# Reading a nanobody's interface with a RelE/ParE toxin

The surface we are looking at combines a strand near the target's N-terminus with neighbouring helices, and mixes hydrophobic side chains with charged ones. It belongs to a type II toxin-antitoxin system RelE/ParE family toxin from Flavobacterium, and the binder covering it is a nanobody.

Target sequence: MIRKVIISSKAQNSLVEIAGYIENKFSVNARIIFMKKFRDSVLIASENPKIFPLSLNDKKLHKCVVTKQTSFLYKFNPTKLEIISIFDTRQNPNKIKKDIK

Starting nanobody: QVQLVESGGGSVQAGGSLRLSCAASGVTSSIADEGWFRQAPGKQREFVAAIYLKRGIAYYADSVKGRFTITRDNAKNTMYLQMDSLKPEDTAVYYCNAMAFESDGTLYLYWGQGTQVTVSS

Every structure here, and every gain, loss or tie, is a computational estimate rather than a measurement. Numbering runs sequentially along each chain, not by an antibody scheme. Each variant is built on and compared with the incumbent, the best design so far. Residues are the binder's unless marked as the target's.

## 1. D33N/L107I

Q: Can D33N/L107I be regarded as beneficial for engaging the target?

A: No, it is predicted to be detrimental. In the incumbent, D33 in CDR1 forms a salt bridge with target R31, while L107 in CDR3 rests against target I7 and Q12. The variant cannot be placed reliably. Removing the charge is a plausible cause, but isoleucine's branching near the backbone could also matter.

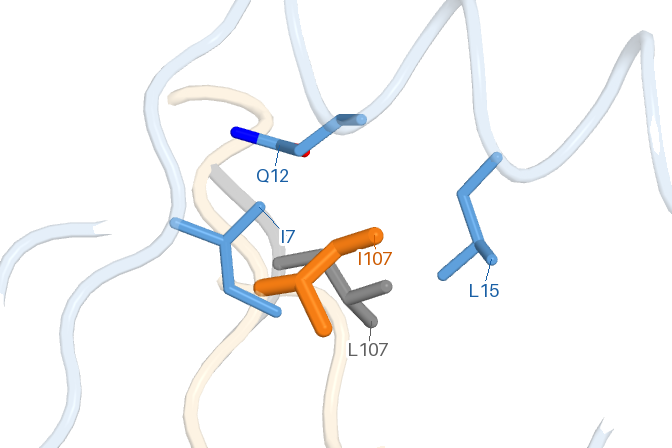
L107I beside target I7, Q12 and L15, with the old side chain gray, the new one orange and target residues blue. Dashes in these pictures mark polar contacts in a single prediction; the discussion ignores those that don't recur across predictions.

## 2. F101P

Q: What is the predicted binding outcome of F101P?

A: An improvement. This CDR3 position gives up its contact with target Q12, while I31 gains one with target V16. The salt bridge from R45 to target E47 disappears, as do contacts from M99 to target M35 and L109 to target V42. These shifts hardly explain a gain; perhaps proline restrains the loop in a useful shape. F101P is carried forward.

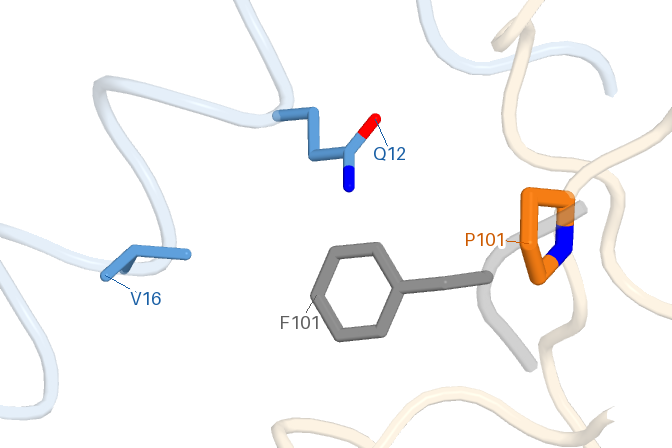
F101P with target Q12 and V16.

## 3. Y52N/Y108F

Q: Does Y52N/Y108F strengthen the binder's hold on the target?

A: No, predicted binding gets much weaker. Y52 in CDR2 hydrogen-bonds to target E23 and nestles among target V28, R31 and I32; Y108 in CDR3 lies against target K4 and I6. No dependable pose emerges for the variant. Losing the ring at 52 seems more disruptive than losing a hydroxyl at 108, though the changes are not separated.

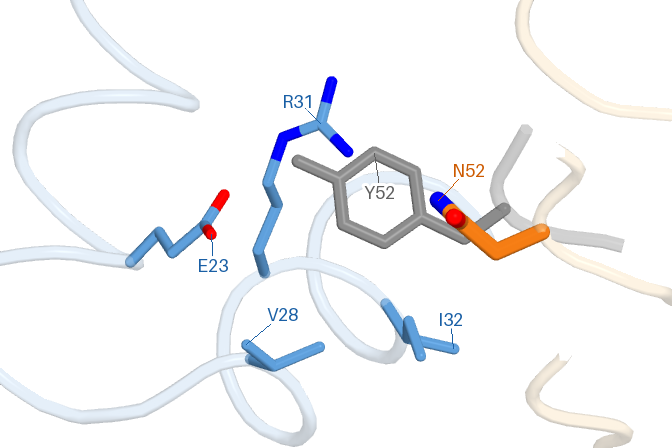
Y52N among target E23, V28, R31 and I32.

## 4. I57L/Y59W

Q: Can I57L/Y59W be considered helpful?

A: No, it is predicted to be strongly detrimental. Both original CDR2 side chains lean on target I32, and the variant's placement is uncertain. A reshaped aliphatic chain and a larger ring may fit poorly around that shared partner.

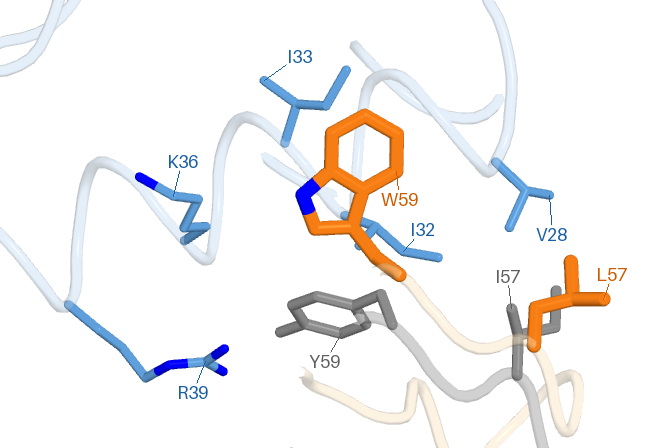
Y59W and I57L near target V28, I32 and K36.

## 5. L107Y

Q: What does L107Y do to predicted binding?

A: No meaningful shift. Tyrosine keeps the backbone hydrogen bond with target I7 and the contact with target Q12, but loses leucine's packing against target I7. I31 also lets go of target V16. The preserved backbone pairing may be why the swap is tolerated. The incumbent keeps L107.

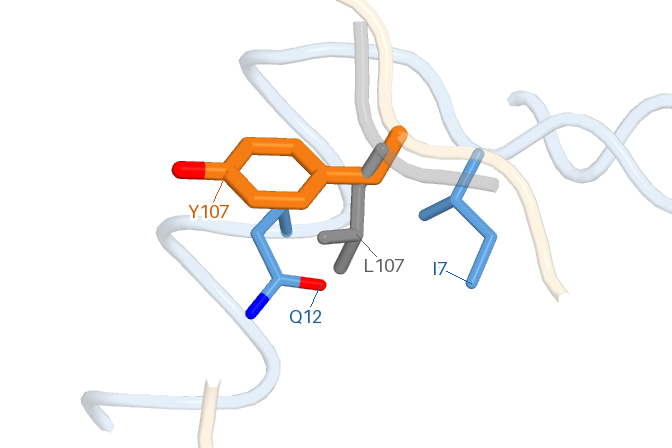
L107Y beside target I7 and Q12.

## 6. Y52W/L109M

Q: Does Y52W/L109M tighten the modelled hold?

A: No, it weakens it. Tryptophan retains only target R31 among tyrosine's partners, losing the hydrogen bond to target E23, and D33 loses its salt bridge. In CDR3, M109 preserves the backbone bond and packing with target V5 and adds target V42. The damage therefore appears to centre on position 52.

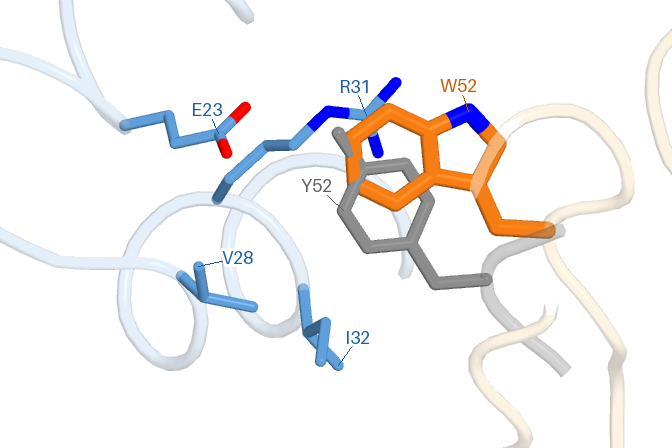
Y52W with target E23, V28, R31 and I32.

## 7. D33P

Q: Can D33P be regarded as beneficial?

A: No, it is predicted to be highly detrimental, and this time one change is responsible. The variant has no trustworthy pose. Proline cannot form aspartate's salt bridge with target R31 and also constrains the backbone, so both charge and loop shape may be involved.

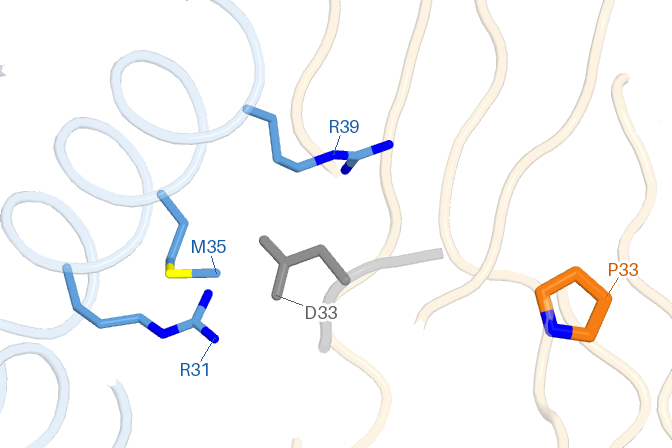
D33P, laid onto the earlier design's pose, near target R31, M35 and R39.

## 8. E102R/T106S

Q: What is the computed binding outcome of E102R/T106S?

A: An improvement. Both changes lie in CDR3. E102 has no consistent partner, whereas arginine grazes target I6. T106 brushes target I6 and I7, and serine extends that light contact to target S8, S9 and Q12. G105 gains a backbone hydrogen bond to target S9. The smaller serine may let the loop settle closer, but the credit belongs to the pair, and both are kept.

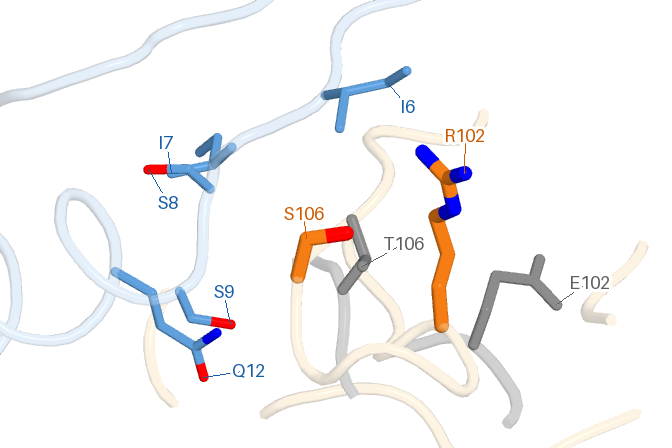
T106S and E102R along target I6, I7, S8, S9 and Q12.

## 9. Y52F/K54R

Q: Does Y52F/K54R strengthen the hold on the target?

A: No, predicted binding falls sharply, and the complex cannot be modelled with confidence. Phenylalanine keeps the ring but lacks the hydroxyl that suits tyrosine to bonding with target E23. Its CDR2 neighbour K54 only skims that glutamate and is replaced by another positive residue, so the missing hydroxyl is the likelier cause.

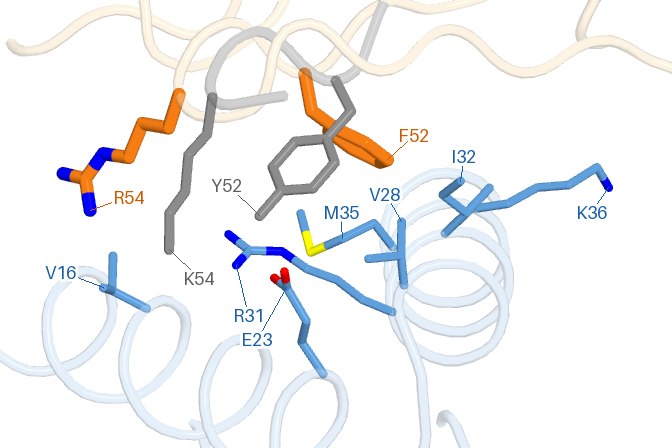
Y52F and K54R near target E23, V28, R31 and I32.

## 10. M99W/Y108E

Q: Can M99W/Y108E be counted as beneficial?

A: Yes, it is predicted to be beneficial. In CDR3, M99 reaches target I7, while tryptophan covers both target V5 and I7. E108 stays against target K4 but gives up tyrosine's contact with target I6, and R45 loses target I2. Broader hydrophobic coverage may help, as may a negative charge near lysine, although no salt bridge is seen. Both changes join the incumbent.

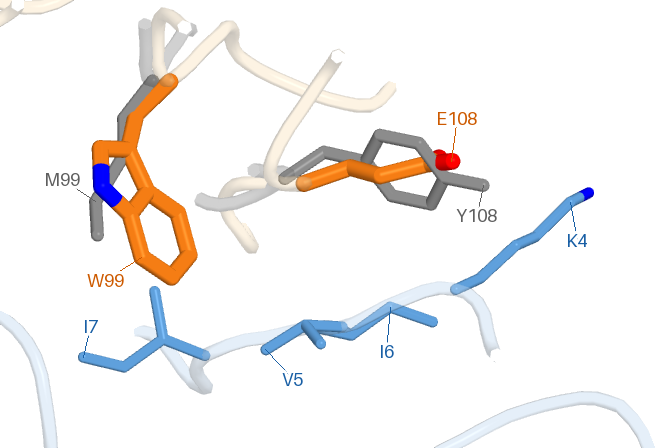
Y108E and M99W against target K4, V5, I6 and I7.

## 11. P101F/S106L

Q: What is the predicted outcome of P101F/S106L?

A: A reduction. The restored phenylalanine only just reaches target Q12. Leucine presses against target I6 and S8 more firmly than serine does, and E108 picks up target I6. However, R102 loses that isoleucine, and G105 loses its backbone hydrogen bonds to target S9 and Q12. Added bulk, the loss of proline, or both may unseat the loop.

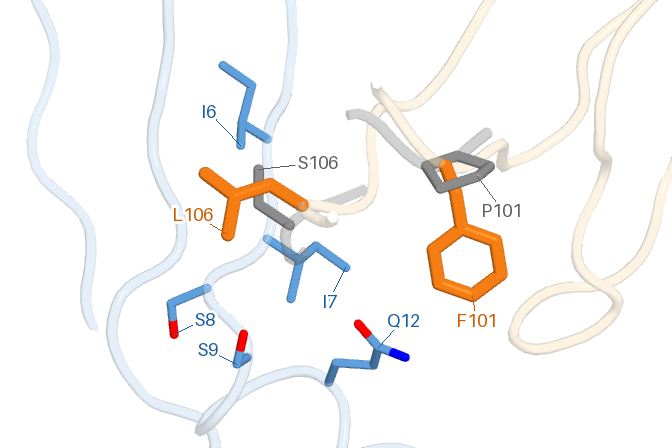
S106L and P101F near target I6, S8, S9 and Q12.

## 12. D33E/Y52F

Q: Does D33E/Y52F give a firmer hold?

A: No, modelled binding gets far weaker. The longer E33 pairs with target R39 instead of target R31, and F52 keeps none of tyrosine's steady contacts. R55 ends up near the like-charged target R31, I31 leaves target V16, and G105 loses its bond to target Q12. Keeping a charge and a ring is apparently not enough when reach and hydrogen bonding change.

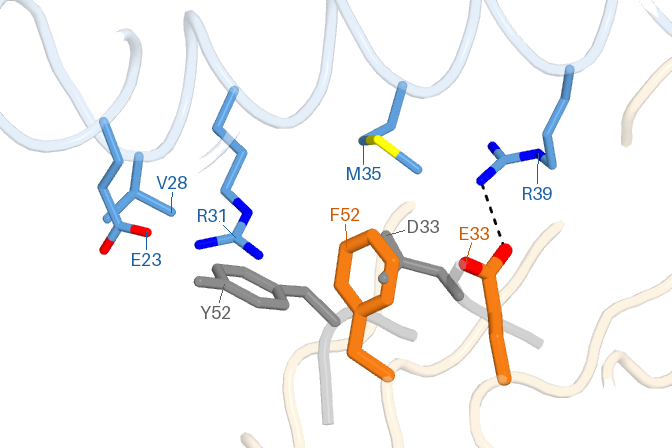
Y52F and D33E with target E23, R31 and R39.

## 13. I31V/L109I

Q: Can I31V/L109I be regarded as beneficial?

A: No, it is predicted to be inconsequential. In CDR1, V31 keeps target V16, drops target Q12 and gains a backbone hydrogen bond to target R31. I109 retains its backbone bond and packing with target V5 and adds target I7. W99 trades target V5 for target L15 and F38, R45 regains target I2, and G105 loses its bond to target Q12. Gains and losses seem to cancel, and the incumbent stays.

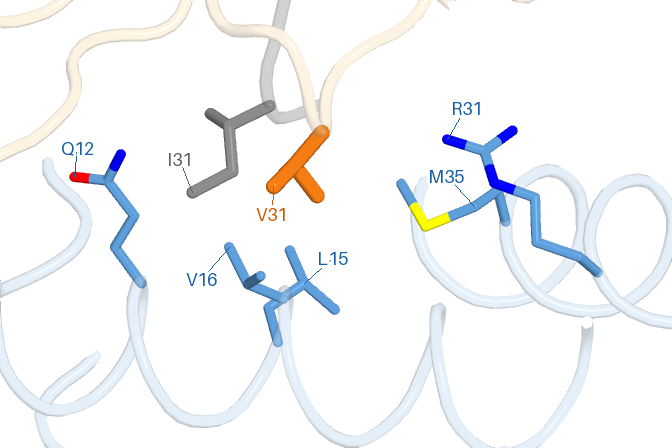
I31V near target Q12, V16 and R31.

## 14. I57L/R102T

Q: What is the expected binding outcome of I57L/R102T?

A: A large reduction. I57 lightly touches target V28 and I32, and R102 now rests on target I6; neither replacement holds a stable contact. E108 gains target I6, but I31 loses target V16, D33 its salt bridge and Y52 its hydrogen bond. Either change could be disturbing the wider fit, though I57L also appears in the poor variant 4.

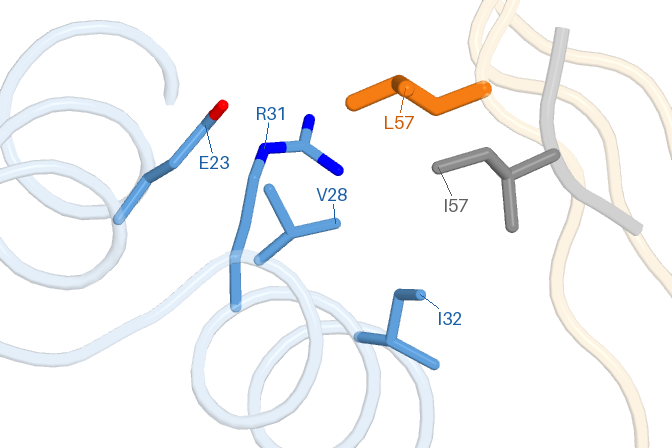
I57L near target E23, V28, R31 and I32.

## 15. W99M/S106G

Q: Does W99M/S106G strengthen the binder's hold?

A: No, predicted binding stays roughly where it is. Methionine keeps target I7 but not target V5, while R45 recovers target I2. G105 loses both backbone hydrogen bonds, but G106 supplies one to target S9. Tryptophan thus looks dispensable, at least with glycine at 106. Neither change is adopted.

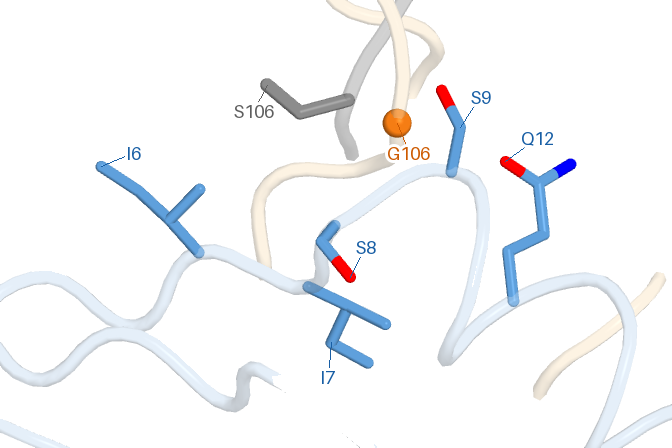
S106G alongside target I7, S8, S9 and Q12.

## 16. Y59Q/W99F

Q: Can Y59Q/W99F be considered an advantage?

A: No, it is predicted to be detrimental. Glutamine keeps tyrosine's partners, target I32 and K36, and F99 keeps target I7 while exchanging target V5 for target F38. R45, Y52 and R55 even gain contacts with target I2, I32 and V28, respectively. The contacts do not explain this decline.

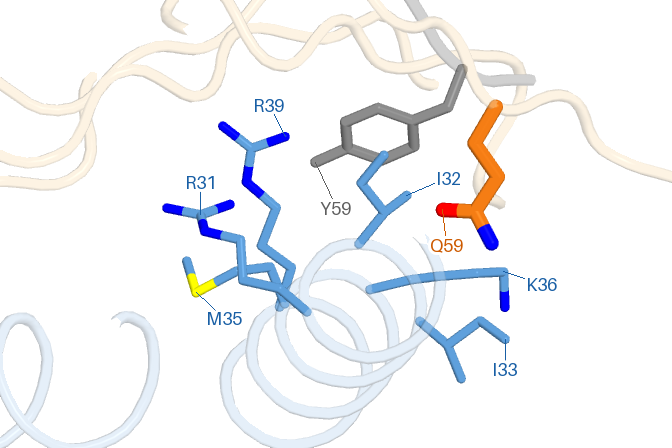
Y59Q near target I32, M35, K36 and R39.

## What this target wants from a binder

The best design is variant 10, predicted to bind far better than the start, with a confidently modelled interface. It carries M99W/F101P/E102R/T106S/Y108E, all in CDR3.

Final sequence: QVQLVESGGGSVQAGGSLRLSCAASGVTSSIADEGWFRQAPGKQREFVAAIYLKRGIAYYADSVKGRFTITRDNAKNTMYLQMDSLKPEDTAVYYCNAWAPRSDGSLELYWGQGTQVTVSS

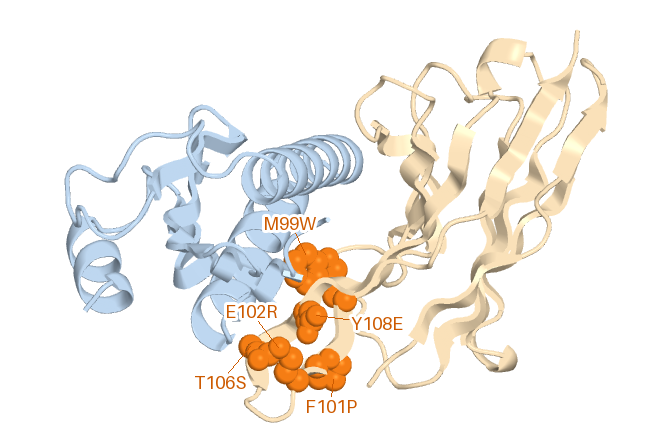
The final complex, with the target pale blue, the binder pale orange and side chains that differ from the start as orange spheres.

On the helical surface, the predictions favor aspartate at 33, paired with target R31, and tyrosine at 52, offering a hydroxyl to target E23 and a ring to target V28 and R31. They also favor keeping I57 and Y59 near target I32. Every variant altering these positions fares worse, though only D33P is tested alone. R55's salt bridge to target E23 and the framework contacts of F37, R45, F47 and W111 with target K36, R39 and L43 complete this surface but are never varied.

Along the strand, the predictions favor backbone pairing of 107 and 109 with target I7 and V5, with some latitude in their side chains. They favor proline at 101, a small residue at 106 and tryptophan or methionine at 99 over target I7. R102 by target I6 and E108 by target K4 are supported only as parts of paired changes.

The things to avoid are altering the charge or reach of 33, replacing tyrosine at 52 even with another aromatic, and adding bulk to the CDR3 turn at the expense of its backbone hydrogen bonds.